Biochemist: The target is an archaeal protein containing a 4-vinyl reductase (4VR) domain. Its sequence is MFRRFLEAYIDVCNNVVTSSANSVLMFEAGEQAAMDLKTSKIEDIQGEFEKSGMKVAIEVEKKKVRFRIKGLPMRGKECTYCDLLRGFFGGIARKHLDPRYYCKKGAECVPEDEEECIFVAELIG

Our starting minibinder, 64 residues long, is MDIIEYALREAKRRSKNPISLPLILLDLFAEEYAKDPNIKEEDRLLFRLFYSSFKKVYKRRFLQ

The two are predicted to dock like this:
Amino acid sequence: MFRRFLEAYIDVCNNVVTSSANSVLMFEAGEQAAMDLKTSKIEDIQGEFEKSGMKVAIEVEKKKVRFRIKGLPMRGKECTYCDLLRGFFGGIARKHLDPRYYCKKGAECVPEDEEECIFVAELIG
Amino acid sequence: MDIIEYALREAKRRSKNPISLPLILLDLFAEEYAKDPNIKEEDRLLFRLFYSSFKKVYKRRFLQ
């Protein structure tokens, strides 16, 4: 049900505002979701995602934060969901670590047997 | 009739202009979720993150 709704909704929105505009909207919605989610520390997102059957591993490095996620309802290089999560993980890094973090690149999804996607927030400047 | 197809038809019927269609569709799907007693608590997180946040951003860009 949820996956079918999202696919239908994304298709409708792409047709109304264009796929490029919807990509930007999804990214901004992800950023908004990060700000609105009640979290005290970056690790708090792990519990929230696990409730939905998704596992998030967080690797904080000197100038990078890697978010490794398994169990996405939609996986793929062209998934509009990647824009939502890109905005979300970038927003989480800015909220809890440093306001200069930004998730510039789309997801890097590992081979199908791992079923994992990686989002990287980088410290800008 | 499929619930997705019903929601699409109803959203088009309620829409005063094309730009409001995505929000009306999103609200209709939220209503169908509220009616379904079998929706698991786990599935509600993703919907709530997406629904609430997208409505704010879309309204801010197109309906303000």

Where does it sit?

Structural biologist: On a mostly helical site, with nonpolar and aromatic side chains bordered by charged ones. The structures, and every verdict on whether binding rises, falls or holds, are computed rather than measured. Each step mutates the current lead, initially the starting binder, and is compared with it.

Biochemist: True or false: tyrosine 33 to arginine changes binding very little.

Structural biologist: True, as predicted, so the lead stays. Tyr33, in the binder's second helix, touches target Phe2 and hydrogen-bonds to its backbone. Arginine finds no lasting partner, suggesting those contacts are dispensable.

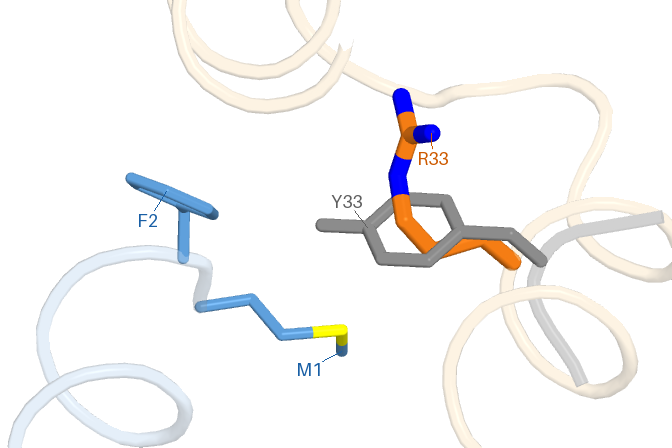
Tyrosine 33 to arginine near target Met1 and Phe2, with the old side chain gray, the new one orange and target residues blue. In every panel, a dashed line is a polar contact in that particular model; the text follows the consensus of the predictions, so the two can differ.

Biochemist: Are proline 22 to isoleucine and leucine 25 to threonine likely to hurt the interaction?

Structural biologist: Yes, severely in the prediction, and both are dropped. These second-helix residues cover target Tyr9, Val12, Cys13 and Val16. The variant cannot be placed reliably, so I can't apportion blame.

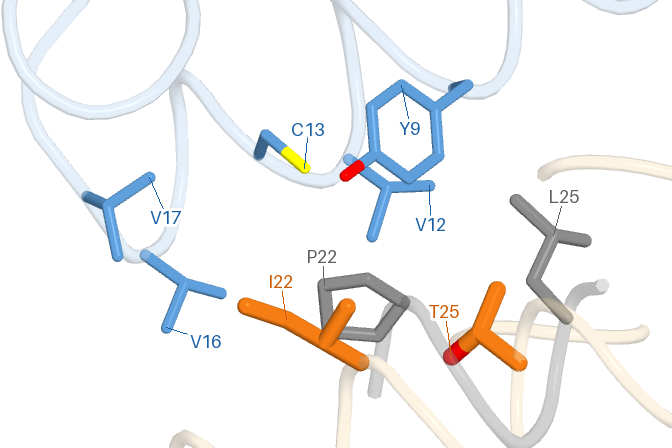
Proline 22 to isoleucine and leucine 25 to threonine, with target Tyr9, Val12, Cys13 and Val16.

Biochemist: How does leucine 26 to lysine affect the bound state?

Structural biologist: It is predicted to destabilise it, so leucine stays. Leu26 lies against target Phe5 and Tyr9, while lysine keeps only Tyr9. A charge is probably unwelcome beside these rings.

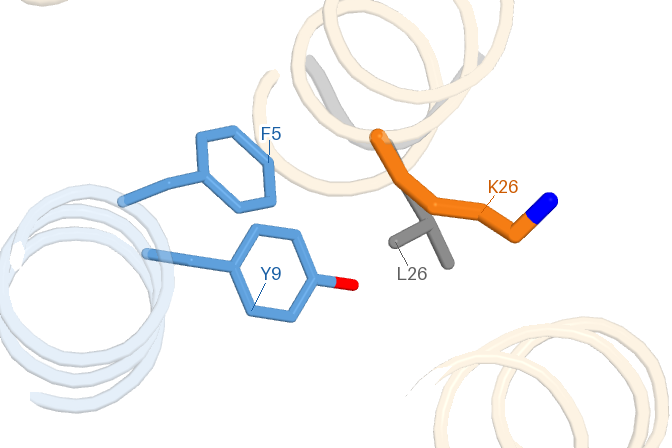
Leucine 26 to lysine beside target Phe5 and Tyr9.

Biochemist: Would leucine 8 to methionine, proline 22 to isoleucine and leucine 26 to phenylalanine loosen the hold?

Structural biologist: Yes, the modelled hold loosens, and none is kept. Met8, in the first helix, meets target Val12, which leucine only grazed. But Ile22 trades target Tyr9 for Val12, and Phe26 loses target Phe5. Either might be responsible.

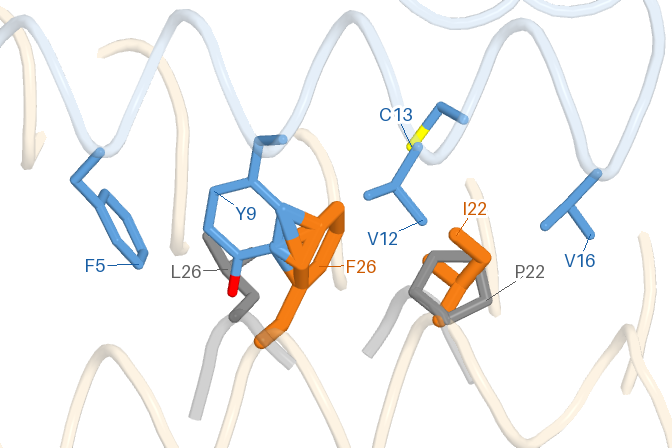
Proline 22 to isoleucine and leucine 26 to phenylalanine, with target Phe5, Tyr9, Val12, Cys13 and Val16.

Biochemist: Do aspartate 2 to tryptophan, leucine 26 to isoleucine and phenylalanine 47 to glutamate reduce binding?

Structural biologist: No, predicted binding is about the same, and the lead stands. The binder's opening loop loses its salt bridge to target Arg4. Ile26 and third-helix Glu47 both let go of target Phe5, though Glu47 hydrogen-bonds to target Ser52. Gains and losses may cancel.

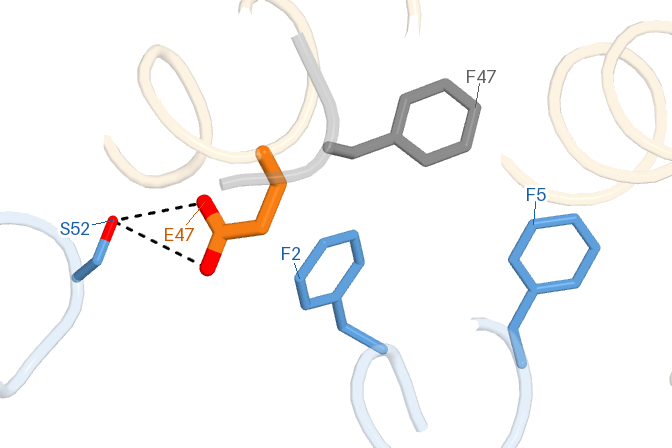
Phenylalanine 47 to glutamate among target Phe2, Phe5 and Ser52.

Biochemist: True or false: proline 22 to phenylalanine makes little difference.

Structural biologist: False; computed binding deteriorates sharply, with no trustworthy pose, so proline stays. Its compact ring nestles against target Tyr9, Cys13 and Val16, where I infer there is little room for phenylalanine.

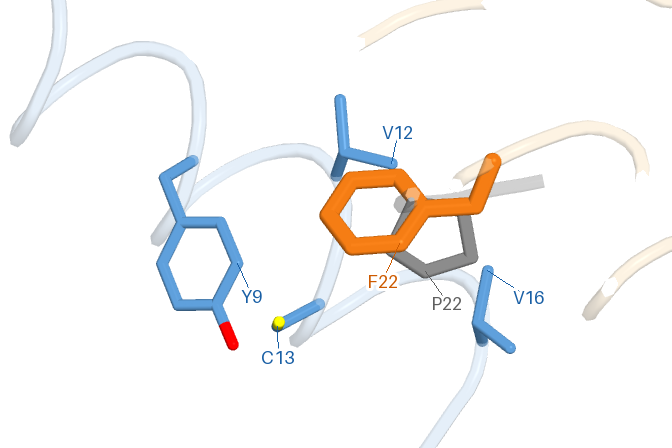
Proline 22 to phenylalanine near target Tyr9, Val12, Cys13 and Val16.

Biochemist: Is phenylalanine 54 to tryptophan likely to hurt?

Structural biologist: No, the predicted interaction holds level, and we keep the lead. In the third helix, tryptophan retains target Tyr9 and Ala29 but exchanges target Leu25 and Met26 for Cys13. Extra bulk seems tolerated without being rewarded.

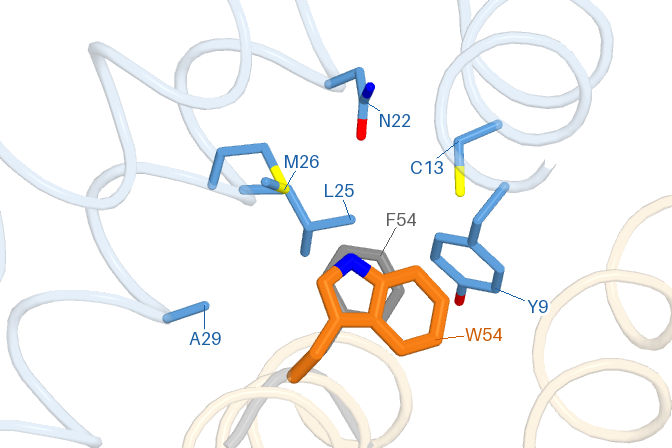
Phenylalanine 54 to tryptophan among target Tyr9, Cys13, Leu25, Met26 and Ala29.

Biochemist: What is the impact of serine 53 to methionine?

Structural biologist: The modelled complex is destabilised, so serine remains. Both touch target Ala29, Gln32 and Ala33, but methionine lacks serine's hydrogen bond to the Ala33 backbone. Neighbouring binder Phe54 also loses target Ala29, hinting at crowding.

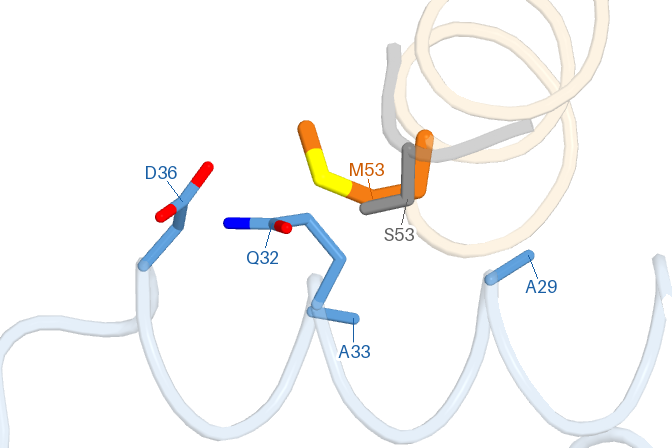
Serine 53 to methionine beside target Ala29, Gln32, Ala33 and Asp36.

Biochemist: Would you expect phenylalanine 29 to methionine and tyrosine 33 to isoleucine to loosen the hold?

Structural biologist: No, the predicted hold tightens greatly, making this the current lead. Phe29 touched only target Phe5, whereas methionine also reaches Phe2 and Leu6. Ile33 keeps target Phe2 without the hydrogen bond. A flexible nonpolar chain may fit this patch better, though neither mutation is isolated.

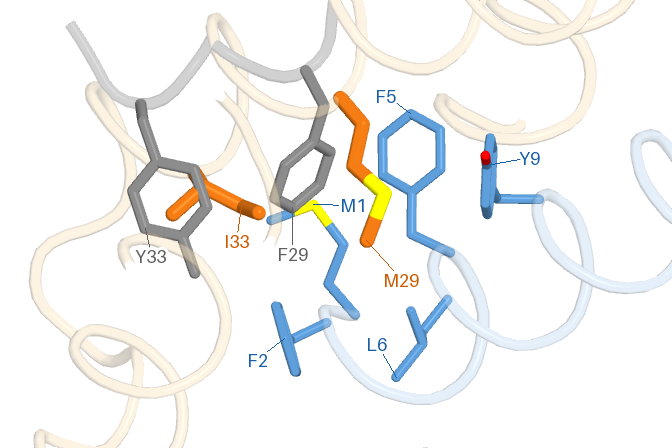
Phenylalanine 29 to methionine and tyrosine 33 to isoleucine, with target Phe2, Phe5 and Leu6.

Biochemist: Do leucine 28 to isoleucine and serine 53 to asparagine weaken the grip?

Structural biologist: No, the computed grip is much the same, and neither is adopted. Position 28 loses only a glancing contact with target Phe5. Asn53 gives up target Ala29 and Ala33 but hydrogen-bonds to target Asp36, perhaps compensating as methionine could not.

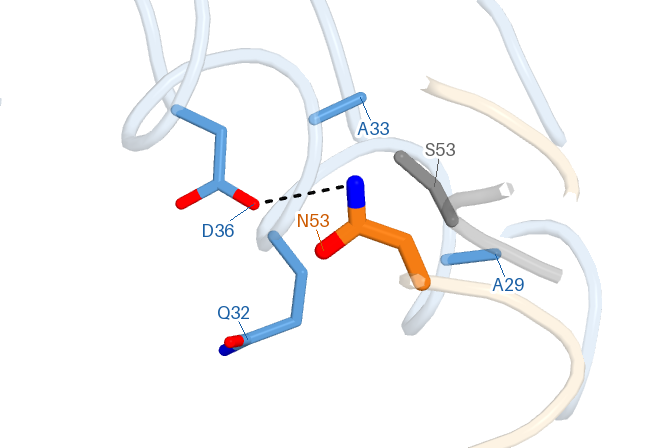
Serine 53 to asparagine near target Ala29, Gln32, Ala33 and Asp36.

Biochemist: True or false: aspartate 36 to isoleucine, glutamate 41 to lysine and phenylalanine 54 to methionine barely change binding.

Structural biologist: False; predicted binding improves, and all three enter the current lead. Loop residue 36 now just brushes target Met1, and residue 41 still touches target Ser52. Binder Met54 leaves target Leu25 but adds Phe5 and Leu6, keeping Tyr9, Met26 and Ala29. That nonpolar reach is a plausible but unproven cause.

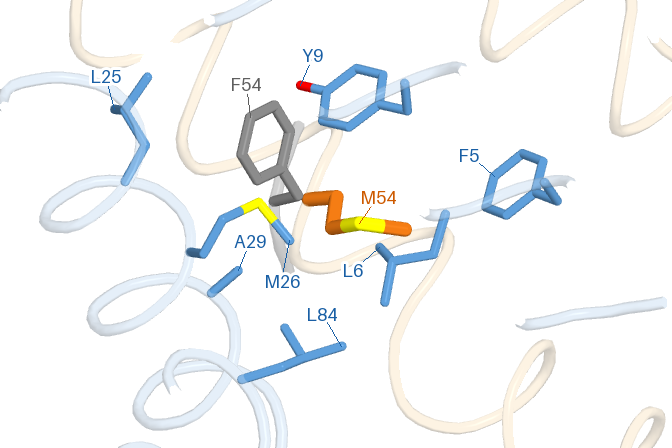
Phenylalanine 54 to methionine among target Phe5, Leu6, Tyr9, Met26 and Ala29.

Biochemist: Are aspartate 2 to asparagine and isoleucine 4 to asparagine likely to do harm?

Structural biologist: Yes, by prediction, so both are discarded. The salt bridge to target Arg4 disappears, and first-helix Asn4 sets a polar group against target Phe5, though it hydrogen-bonds to the Arg4 backbone. Losing that bridge was tolerated in an earlier combination, so I suspect position 4.

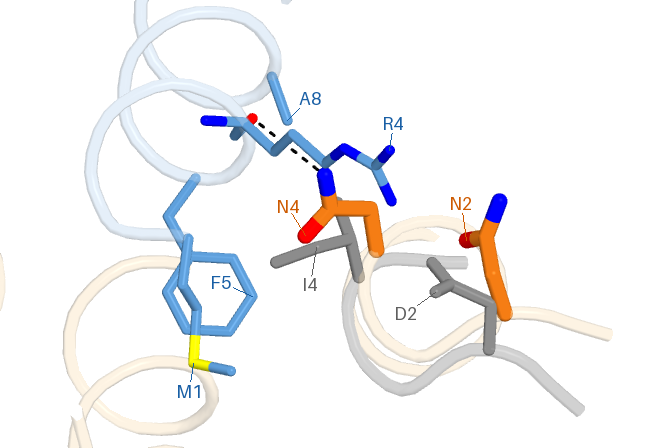
Isoleucine 4 to asparagine and aspartate 2 to asparagine, with target Met1, Arg4, Phe5 and Ala8.

Biochemist: How would you characterise lysine 56 to arginine, valine 57 to tyrosine and arginine 61 to histidine?

Structural biologist: As strongly destabilising in the model, so the lead is unchanged. Late in the third helix, Arg56 loses the salt bridge to target Asp36, and His61 replaces the one to target Glu28 with a hydrogen bond. Tyr57 leaves target Leu25 and Ala29. Both charge pairing and fit may suffer.

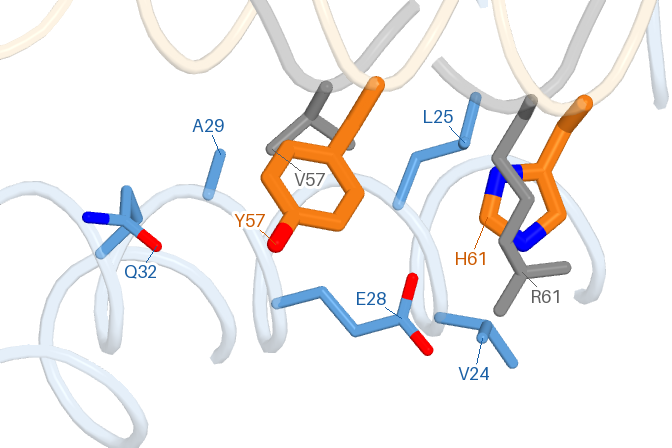
Valine 57 to tyrosine and arginine 61 to histidine, with target Leu25, Glu28, Ala29 and Gln32.

Biochemist: Would leucine 26 to methionine loosen the hold?

Structural biologist: No, it is predicted to tighten it, and joins the current lead. Methionine touches target Phe5 and Tyr9 just as leucine does, so its partners don't explain the gain. Perhaps an unbranched, uncharged chain settles better against the rings.

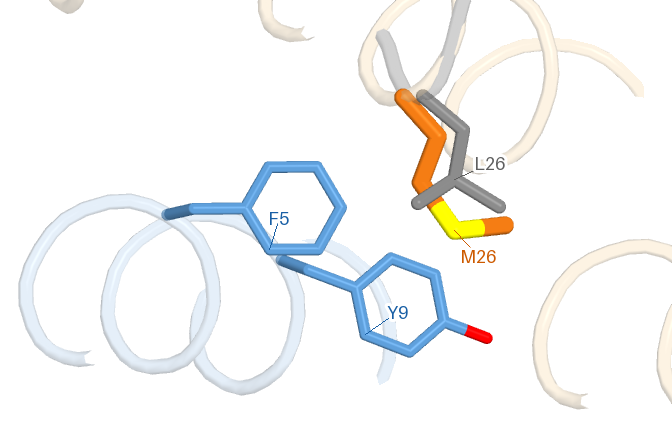
Leucine 26 to methionine beside target Phe5 and Tyr9.

Biochemist: Do leucine 21 to arginine and leucine 46 to glutamate reduce the hold?

Structural biologist: Yes, the predicted hold falls steeply, so both leucines stay. Arg21 abandons target Val12. Glu46 leaves target Phe2 and Met54, hydrogen-bonding to target Tyr81 instead. Charges appear to be poor substitutes for these nonpolar contacts.

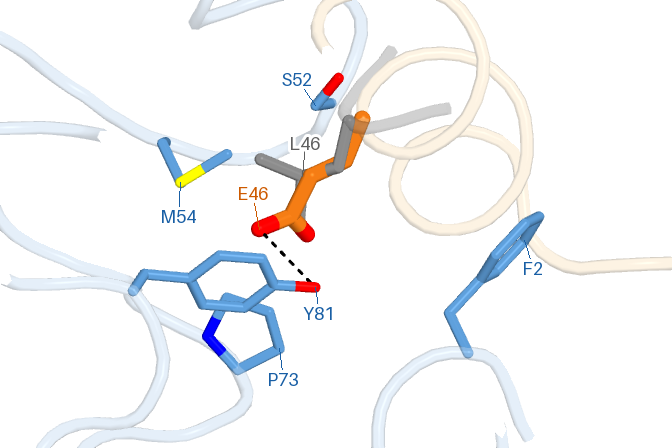
Leucine 46 to glutamate near target Phe2, Met54 and Tyr81.

Biochemist: True or false: phenylalanine 47 to arginine, leucine 49 to glycine and phenylalanine 62 to lysine matter little.

Structural biologist: False; predicted binding is far poorer, with no dependable pose, and we drop them. Phe47 covers target Met1, Phe2 and Phe5; Leu49 meets target Leu37 and Phe49; Phe62 meets target Val17 and Leu25. Stripping these contacts together probably costs too much, and glycine may weaken the helix.

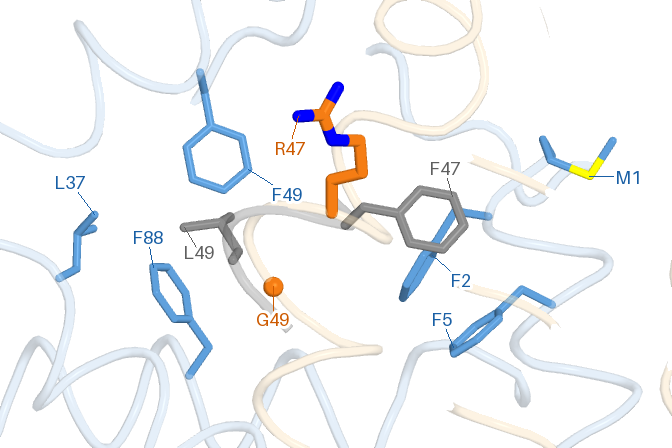
Phenylalanine 47 to arginine and leucine 49 to glycine, laid onto the earlier pose, with target Met1, Phe2, Phe5, Leu37 and Phe49.

Biochemist: Is leucine 25 to isoleucine likely to hurt?

Structural biologist: Yes, the predicted penalty is large, so leucine remains. Both touch target Val12, so contacts offer no explanation. Isoleucine, like the earlier threonine, branches close to the backbone, which may disturb the helix or its fit.

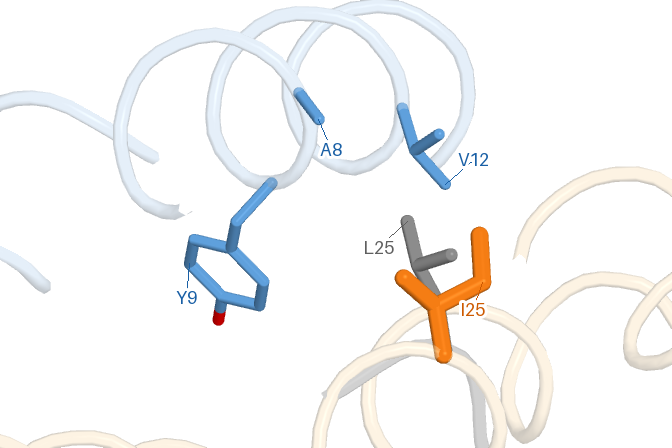
Leucine 25 to isoleucine near target Ala8, Tyr9 and Val12.

Biochemist: What does glutamate 42 to methionine do to the bound state?

Structural biologist: It destabilises the computed complex and is not kept. Early in the third helix, methionine retains target Met54 and adds target Pro73 and a backbone hydrogen bond with target Ser52. Binder Met29 loses target Ala8, but the contacts give no clear cause.

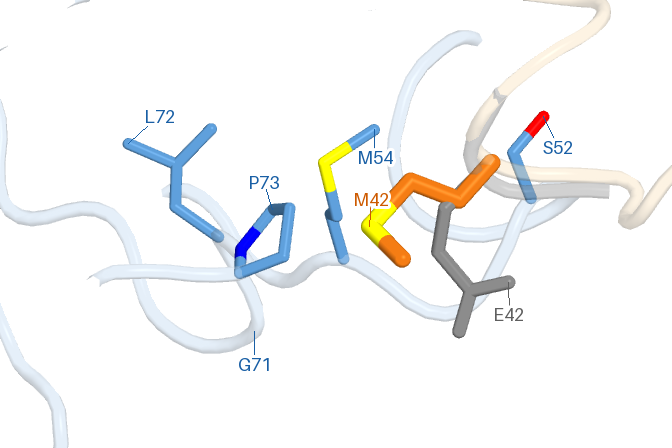
Glutamate 42 to methionine near target Ser52, Met54 and Pro73.

Biochemist: Would leucine 8 to asparagine, aspartate 43 to lysine and arginine 61 to alanine loosen the hold?

Structural biologist: Yes, greatly in the model, so the lead stands. Position 8 skims target Val12 either way. Lys43 loses aspartate's hydrogen bonds to the backbone of target Met1 and Phe2, and Ala61 loses the salt bridge to target Glu28. Either polar loss could matter.

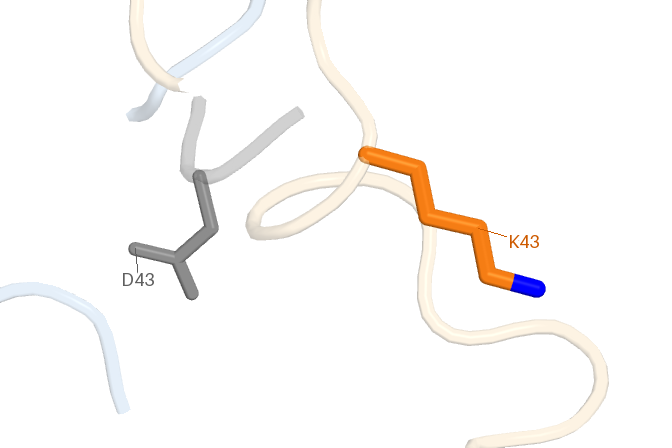
Aspartate 43 to lysine, with the old binder laid onto the new pose and no target residue close enough to draw.

Biochemist: Which design is best overall?

Structural biologist: The current lead, carrying Met26, Met29, Ile33, Ile36, Lys41 and Met54. It is predicted to bind far better than the start, with a confidently modelled interface. Its sequence is MDIIEYALREAKRRSKNPISLPLILMDLMAEEIAKIPNIKKEDRLLFRLFYSSMKKVYKRRFLQ

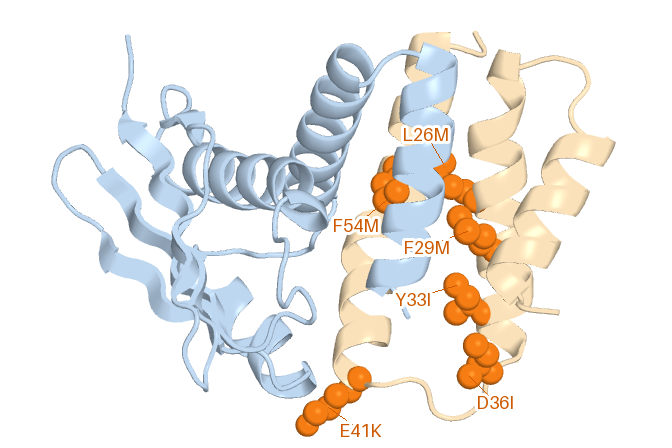
The final complex, target pale blue and binder pale orange, with side chains that differ from the start as orange spheres.

Biochemist: So what does this target want?

Structural biologist: The predictions favor flexible nonpolar side chains around target Phe5 and Tyr9: methionine at binder positions 26, 29 and 54, though only 26 is tested alone. They favor keeping compact Pro22 and Leu25 along the target's first helix, and a small or polar residue at 53. Combined mutations suggest preserving nonpolar binder residues at 4, 21, 46, 49 and 62, Asp43 by the target's amino terminus, and Lys56 and Arg61 opposite target Asp36 and Glu28. They disfavor bulk at 22, branching near the backbone at 25, lysine at 26, methionine at 42 or 53, and trading several nonpolar contacts for charges at once.